# Side-chain replacements in a minibinder against an ArsR family regulator

The target was an ArsR family transcriptional regulator from Actinomycetota.

Target sequence: MDVFQAVADPVRRSMVERLADRGEATAGELSELAEQRFGIRQPTASKHLKVLREAGLVTSTVDAQRRVYRLEPGPLDDLAGWAARQTRFWNGRLDALERHLDSDGSTS

Starting minibinder: MSPSKLSKAARRKLAIKEARKIAKSIRPELVDVGKLADKIGNGDVTVLSEELGLLKSKEEKWAKIMRTLAS

The predicted pose of the binder on its target:
Amino acid sequence: MDVFQAVADPVRRSMVERLADRGEATAGELSELAEQRFGIRQPTASKHLKVLREAGLVTSTVDAQRRVYRLEPGPLDDLAGWAARQTRFWNGRLDALERHLDSDGSTS
Amino acid sequence: MSPSKLSKAARRKLAIKEARKIAKSIRPELVDVGKLADKIGNGDVTVLSEELGLLKSKEEKWAKIMRTLAS
């Protein structure tokens, strides 16, 4: 659940969405996004980026003395897999309930 | 909706009908796998955040179903 927890926070979701939309962004650009949308100062924005990196959602490289972030595709695929398993679980649960109710309701 | 003097059998029928109604309301909260794959391919994680927020809703509805059927 580390990846799921990493995207549960709205600041981190906004950073992920920006990276997905733009392909990449500098630490400064992501910090500016966090400040403009959420009022978050740079040290807190850097902590959010650390959480994303530790969850494996982003990687970074240094280019011309700027830190550039990009999304990792694997953890997003893992989230899709988790969501699909939840959907299968609930569909099965609901199907079983409907079968039970059909049997019970026919004894009117 | 129904008279307060319903028989036990009639009350059971209403409980089943209510349980079906609640269960039907859960299905739209489920993530469509095809839509999820498309959104992730475009980098949109909103469906995952929505799914987390809806986990509690589905569990609460399920608990209500179980209480309704146990009455």
């Amino acid at each position: 659940m580390d990846v799921f927890q990493a995207v549960a926070d709205p600041v981190r979701r906004s950073m992920v969405e920006r990276l997905a939309d733009r392909g990449e962004a500098t630490a400064g650009e992501l910090s500016e996004l966090a400040e403009q949308r959420f009022g978050i100062r740079q040290p807190t924005a850097s902590k959010h980026l650390k959480v994303l990196r530790e969850a494996g959602l982003v990687t970074s490289t240094v280019d011309a003395q700027r830190r550039v972030y990009r999304l990792e595709p694997g953890p997003l695929d893992d989230l899709a897999g988790w969501a699909a398993r939840q959907t299968r679980f609930w569909n099965g649960r609901l199907d079983a309930l409907e079968r039970h109710l059909d049997s019970d309701g026919s004894t009117s | 909706m129904s008279p307060s003097k319903l028989s036990k059998a009639a009350r059971r029928k209403l409980a089943i009908k209510e349980a079906r109604k609640i269960a039907k309301s859960i299905r739209p909260e489920l993530v469509d796998v095809g839509k999820l794959a498309d959104k992730i391919g475009n980098g949109d994680v909103t469906v995952l955040s929505e799914e987390l927020g809806l986990l509690k809703s589905k569990e609460e509805k399920w608990a209500k179903i179980m209480r309704t059927l146990a009455s």

All structures and binding effects described here were predicted by computation, and none was measured.

## Contacts along the two binder helices

The first variant made Ile40Met and Leu69Tyr in the starting design, which served as the initial template. Ile40, in binder helix 1, rested against target Leu76 and Ala80, while Leu69, in helix 2, touched target Leu101. Predicted affinity decreased sharply, and the binder could no longer be placed reliably on the target. A flexible methionine or a bulky tyrosine may have fitted these aliphatic contacts poorly, but their effects could not be separated.

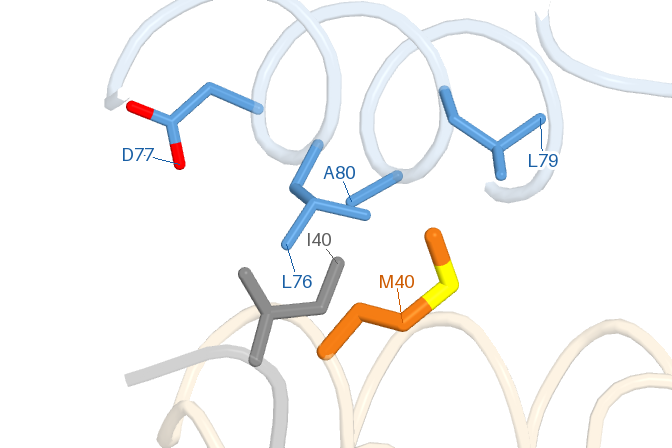
Ile40Met, with the old side chain in gray, the new one in orange, and target Leu76, Asp77, Leu79 and Ala80 in blue. Each close-up shows one of several predicted models, with close polar atoms joined by dashes; some don't hold up in repeat predictions, and the text doesn't count them.

Next came Arg20His with Trp62Tyr. Binder Arg20 lay against target Leu101, hydrogen-bonded to its backbone and formed a salt bridge with target Asp102. Binder Trp62 covered target Trp90, Arg93 and Leu97. This variant was a far poorer predicted binder, with no dependable binding mode. Histidine lacks arginine's reach and is mostly uncharged, and tyrosine offers less surface than tryptophan, so either could have been responsible.

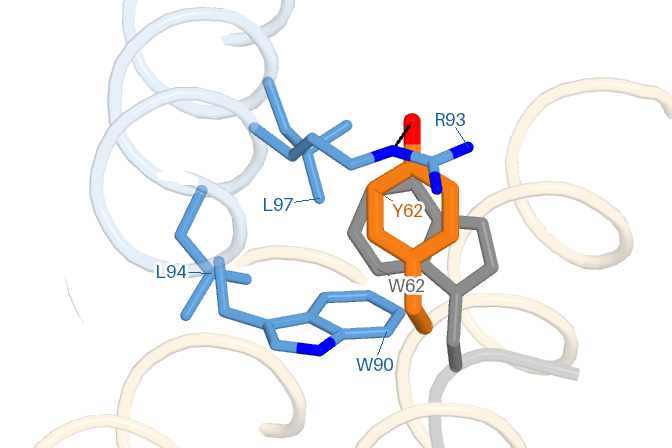
Trp62Tyr beside target Trp90, Arg93, Leu94 and Leu97.

Leu36Ala, Val45Ala and Lys58Val each shortened a side chain. Leu36 in helix 1 had touched target Ala83, Val45 in the connecting loop had touched target Arg13 and Val16, and Lys58 in helix 2 had leaned on target Trp90. Predicted affinity increased, and this variant became the template.

Ala36 made no lasting contact, Ala45 now met target Leu76, and Val58 stayed on target Trp90. Binder Thr46 reached target Asp21, and binder Leu48 exchanged target Leu79 for Val7 and Arg13. Binder Ile26 and Val33 lost their contacts with target Trp90 and Ala84, respectively. The smaller side chains may have let the loop region settle differently, although no single replacement could be credited.

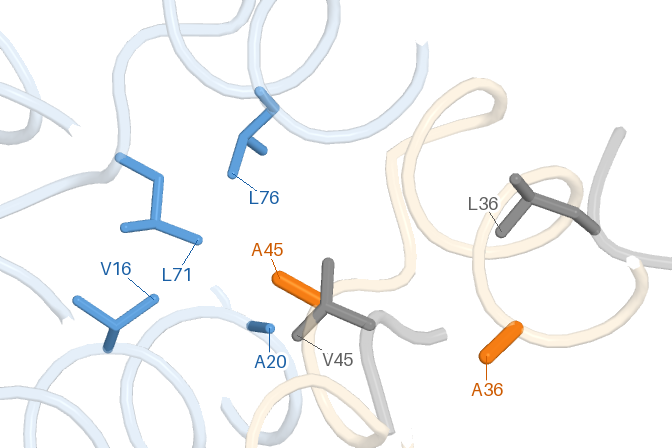
Val45Ala and Leu36Ala near target Val16, Ala20, Leu71 and Leu76, with the old binder superimposed on the new pose.

Val31Ala and Asp38Glu changed two helix 1 residues that had no persistent contact with the target in this template. Predicted affinity was essentially unchanged, and the template was kept. Neither new side chain engaged the target, which probably explained the tolerance. The hydrogen bond from binder Arg20 to the backbone of target Leu101 disappeared without an evident cost.

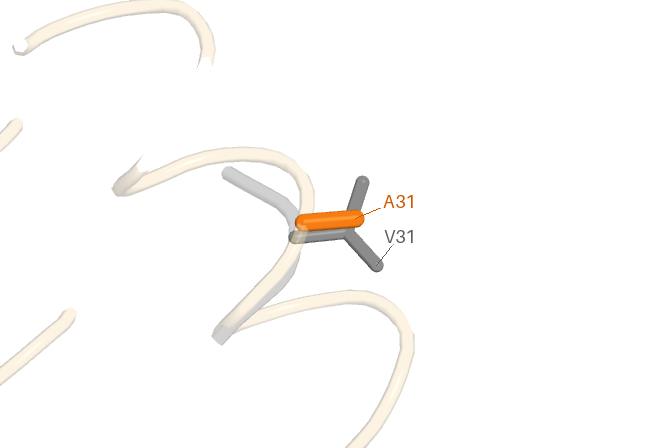
Val31Ala, with no target residue near enough to be drawn.

Another variant combined Ile16Trp, Leu30Arg and Leu52Lys. In helix 1, Ile16 had contacted target Leu101, and Leu30 had sat among target Thr87, Trp90 and Asn91. In helix 2, Leu52 had touched target Arg13 and Trp82. The result was expected to be a much weaker binder and gave no trustworthy complex. Two packing leucines had become cations, one next to a target arginine, which plausibly hurt. The bulk of tryptophan could also have contributed.

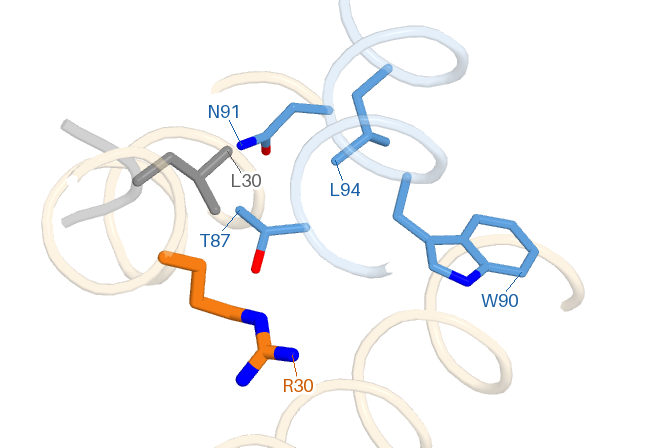
Leu30Arg among target Thr87, Trp90, Asn91 and Leu94.

Ala23Gln was tested alone. This helix 1 alanine only grazed target Leu94, Leu97 and Glu98. A large decrease in predicted affinity followed, and the binder's position became uncertain. The likely reason was lack of room: a methyl group fitted beside the target helix where a longer, polar side chain did not. A residue with little contact can still matter by being small.

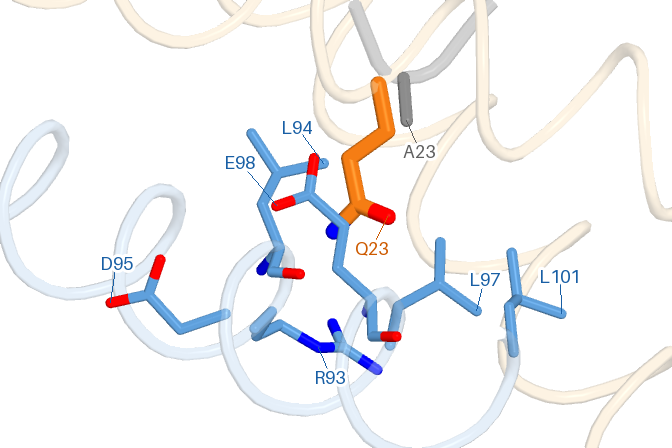
Ala23Gln near target Leu94, Leu97 and Glu98, with the variant superimposed on the earlier design's pose.

Leu48Asn, Glu59Val and Ile65Gly were spread along helix 2. Leu48 had nestled against target Val7, Arg13 and Val16, Glu59 against target Trp90, and Ile65 against target Leu97. Together they made a far poorer predicted binder, whose contacts could not be assigned with confidence. Asparagine and glycine both removed hydrophobic surface, and all three new residues favor helices less than those they replaced, so packing and helix stability may both have suffered.

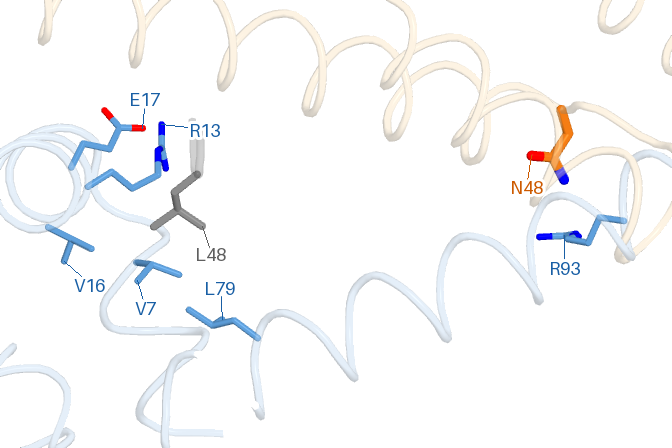
Leu48Asn near target Val7, Arg13, Val16 and Glu17, with the variant overlaid on the earlier design's pose.

Arg12Lys exchanged one cation for another early in helix 1, where the arginine formed a salt bridge with target Asp104. Predicted affinity stayed about level, and the template retained Arg12. Lysine made the same salt bridge, suggesting that either positive side chain could serve here.

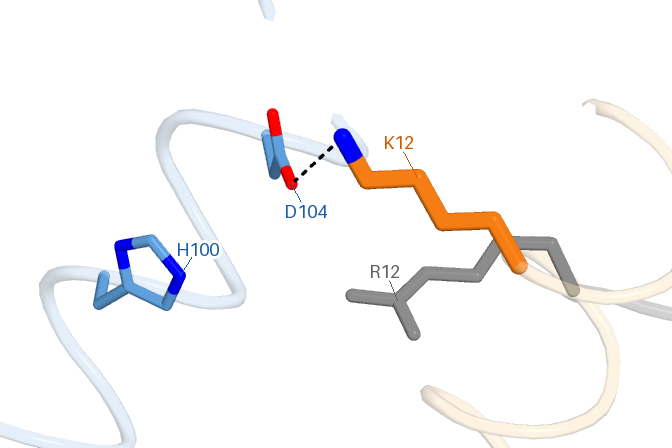
Arg12Lys beside target His100 and Asp104.

## The start of helix 2 and the contacts around target Trp82 and Trp90

Leu48Arg was paired with Glu51Phe. Binder Leu48 had occupied the patch formed by target Val7, Arg13 and Val16, while binder Glu51 had touched target Ala83. Predicted affinity decreased greatly. Phe51 reached target Trp82, but Arg48 found no stable partner. Binder Ala45 and Thr46 also parted from target Leu76 and Asp21, and binder Ser49 lost a hydrogen bond to target Arg13. A positive charge aimed at a partly hydrophobic patch that already held an arginine may have dislodged the loop, though the phenylalanine could have shared the blame.

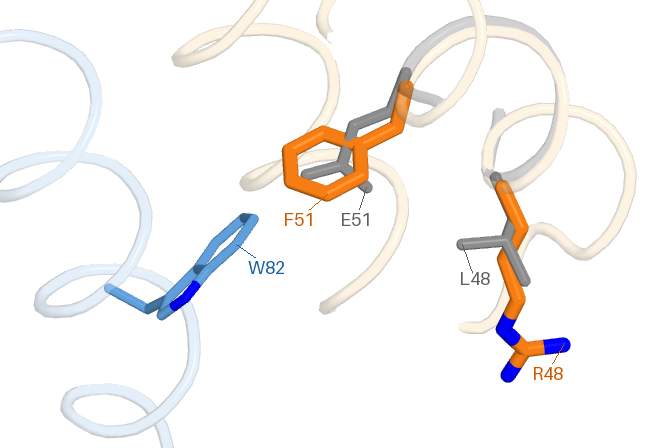
Leu48Arg and Glu51Phe with target Trp82, the old binder overlaid on the new pose.

The next pair was Asp32Asn and Leu52Phe. Binder Asp32 had no regular contact with the target, and binder Leu52 lay against target Arg13 and Trp82. This variant was a better predicted binder and was carried forward as the template. Asn32 stayed out of the interface, while Phe52 kept both of the leucine's partners and added target Val7. Contacts from binder Ile40 to target Ala80 and from binder Glu51 to target Ala83 dropped away. An aromatic ring can pack well against both arginine and tryptophan, which offered a plausible explanation, but this variant alone did not separate the two replacements.

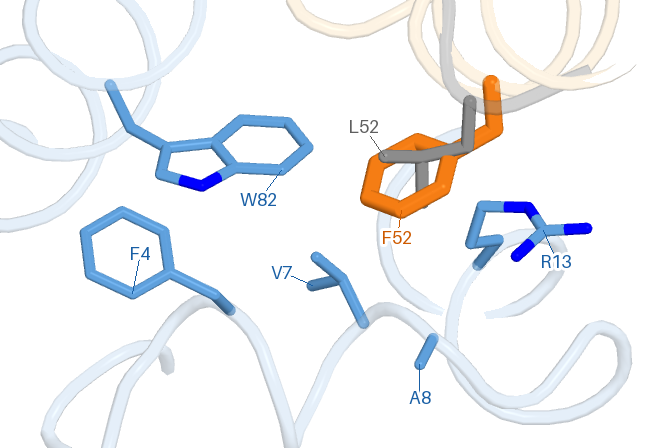
Leu52Phe among target Phe4, Val7, Ala8, Arg13 and Trp82.

Arg27Asn, Glu59Asp and Met66Val followed. Binder Arg27 had hydrogen-bonded to target Asn91, lain along Leu94 and formed salt bridges with Asp95 and Glu98 on the same target helix. Binder Glu59 had touched target Trp90, and binder Met66 had only brushed target Leu97. The variant was expected to be a far weaker binder, and no convincing bound arrangement emerged. A short, neutral asparagine could not reproduce the arginine's salt bridges, making it a reasonable suspect, although the helix 2 changes may also have mattered.

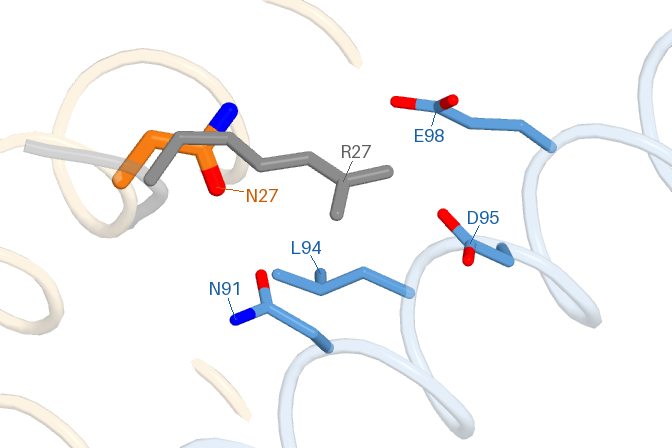
Arg27Asn near target Asn91, Leu94, Asp95 and Glu98, with the variant placed on the earlier design's pose.

## The connecting loop and the helices on either side

Ala45Arg put a long, charged side chain in the loop, where alanine had touched target Leu76. Predicted affinity decreased. Arg45 kept that contact and added a salt bridge to target Asp77, while binder Ala37 and Ile40 picked up target Ala80. However, binder Leu48 lost its packing with target Arg13 and its backbone hydrogen bond with target Glu17, and binder Phe52 traded target Trp82 for Leu79. Accommodating the arginine apparently cost more at the start of helix 2 than the new salt bridge returned.

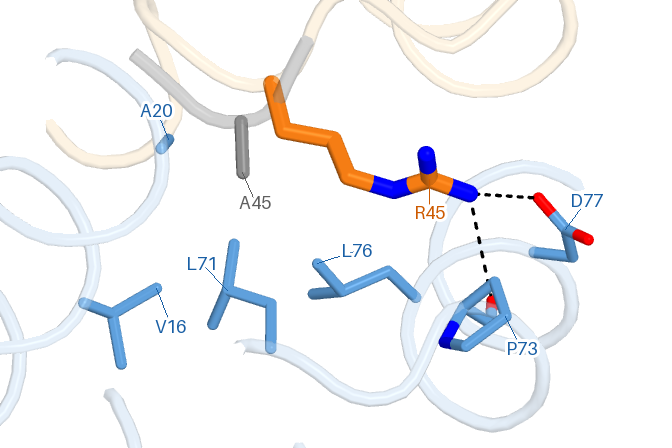
Ala45Arg near target Val16, Ala20, Leu76 and Asp77.

Arg20Tyr, Ile40Val and Leu55Gln were then made together. Binder Arg20 had held target Leu101 and Asp102, binder Ile40 had touched target Leu76, and binder Leu55 had rested on target Trp82 and Gln86. The combination was a much poorer predicted binder, without a well-defined position on the target. Each replacement removed something potentially useful: the charge at position 20, some hydrophobic reach at 40, and a nonpolar partner for the target tryptophan at 55.

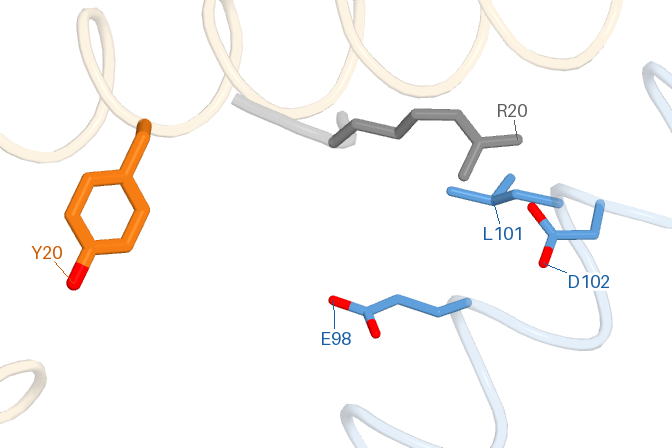
Arg20Tyr beside target Glu98, Leu101 and Asp102, with the variant superimposed on the earlier design's pose.

A further variant carried Arg27Pro, Ala45Gly and Leu48Tyr. Binder Arg27 had supplied the polar contacts around target Asp95, and binder Ala45 had met target Leu76. Binder Leu48 had touched target Val7, Arg13, Val16 and Glu17, with a backbone hydrogen bond to Glu17. Predicted affinity decreased steeply, leaving no reliable interface to inspect. Proline could have distorted helix 1 as well as removing the salt bridges, glycine could have loosened the loop, and tyrosine may have been too large for the leucine's site.

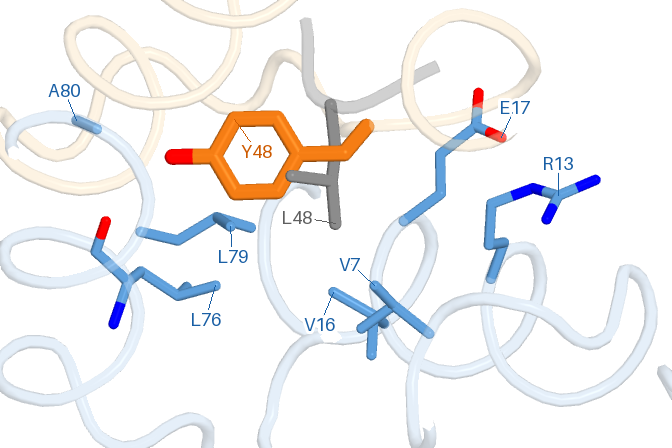
Leu48Tyr among target Val7, Arg13, Val16, Glu17 and Leu79.

Glu51Met changed a single helix 2 residue that had made only glancing contact with target Leu79, Trp82 and Ala83. The variant was expected to be a stronger binder and took over as the template. Met51 settled against target Ala83. Binder Ile40 regained target Ala80, binder Phe52 added target Ala8, and binder Leu48 shifted from target Val7 to Leu79. This nonpolar stretch of the target probably suited a flexible hydrophobic side chain better than a carboxylate, which is costly to remove from water.

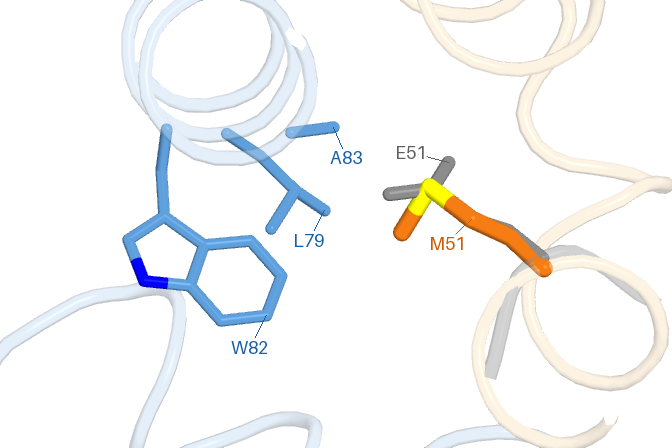
Glu51Met beside target Leu79, Trp82 and Ala83.

Leu48Lys and Ile65Lys placed lysines toward opposite ends of helix 2. Leu48 had been in contact with target Val16, Glu17 and Leu79, and Ile65 with target Leu97. This was a far poorer predicted binder, and its placement was unresolved. Both sites probably needed nonpolar packing, and any attraction between Lys48 and target Glu17 was evidently not enough to compensate.

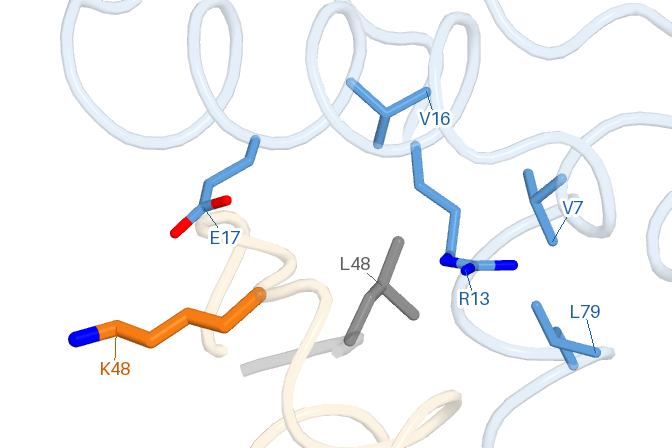
Leu48Lys among target Val7, Arg13, Val16, Glu17 and Leu79.

Gly34Gln and Ala45Trp enlarged two small residues. Gly34 in helix 1 had just skimmed target Thr87, and Ala45 in the loop had sat on target Leu76. Predicted affinity decreased by a wide margin. Gln34 only brushed target Ala84 and Thr87, whereas Trp45 spread over target Ala20, Leu71 and Leu76. Meanwhile, binder Ile40 lost target Leu76, and binder Thr46 lost target Ala20 and Asp21. The tryptophan seemed to have made its contacts by displacing its neighbors, although an effect of Gln34 could not be excluded.

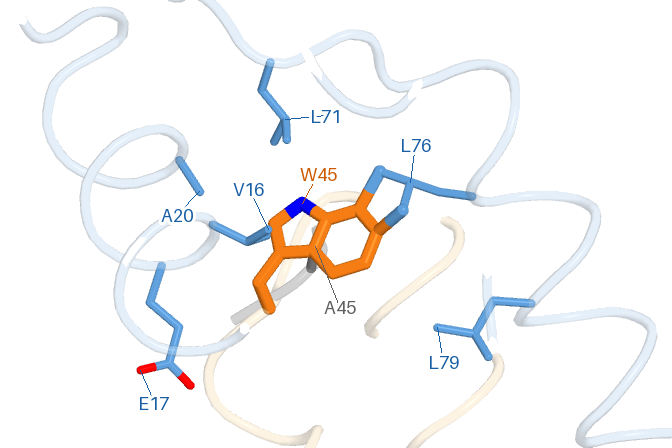
Ala45Trp near target Val16, Ala20, Leu71 and Leu76.

Asn32Asp restored the starting residue at a helix 1 position with no sustained target contact. Predicted affinity hardly moved, and the template kept Asn32. The aspartate did not engage the target either. This indifference suggested that Leu52Phe had supplied the gain when it was introduced alongside Asp32Asn.

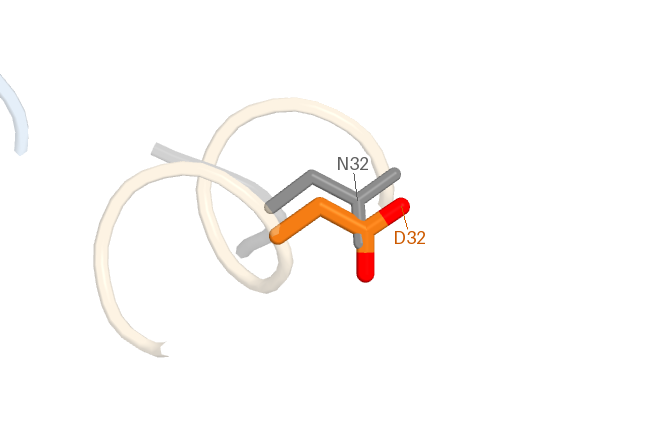
Asn32Asp, with no target residue close enough to appear.

## What this target wants from a binder

The best design overall was the template produced by Glu51Met. It carried Asp32Asn, Leu36Ala, Val45Ala, Glu51Met, Leu52Phe and Lys58Val, and it was a far better predicted binder than the start, with a confidently modelled interface.

Final sequence: MSPSKLSKAARRKLAIKEARKIAKSIRPELVNVGKAADKIGNGDATVLSEMFGLLKSVEEKWAKIMRTLAS

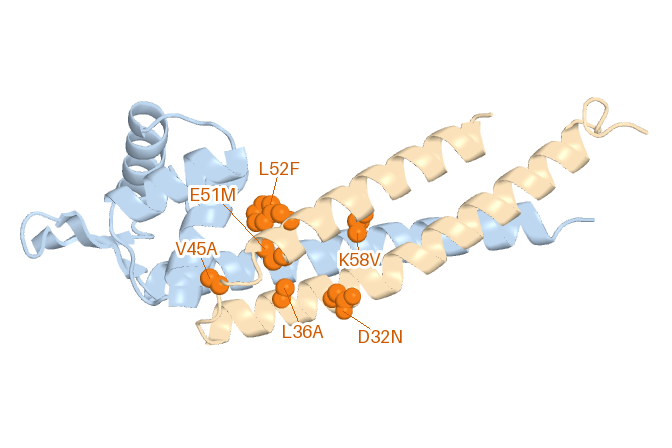
The whole final complex, with the target in pale blue, the binder in pale orange, and side chains that differ from the start as orange spheres.

The predictions favored hydrophobic side chains near the start of binder helix 2: Leu48 against target Val16, Glu17 and Leu79, Met51 against target Ala83, and an aromatic Phe52 among target Val7, Ala8, Arg13 and Trp82. Nonpolar packing continued through binder Leu55, Val58, Trp62, Ile65 and Leu69, along target Trp82, Trp90, Leu94, Leu97 and Leu101. Binder helix 1 added Ile16, Ile26, Leu30, Val33 and Ile40.

The favored designs also kept positive charges opposite the target's acidic residues, with binder Arg27 facing target Asp95, binder Arg20 facing target Asp102, and either arginine or lysine at binder position 12 facing target Asp104. Small residues were preferred at binder positions 23 and 45, while positions 31, 32 and 38 tolerated the conservative replacements tried.

The predictions argued against crowding those two alanine sites, even for a new salt bridge at position 45. They also disfavored variants that removed binder Arg20 or Arg27, or put polar or charged residues at hydrophobic positions such as 48, although those changes were only tested in combination with others.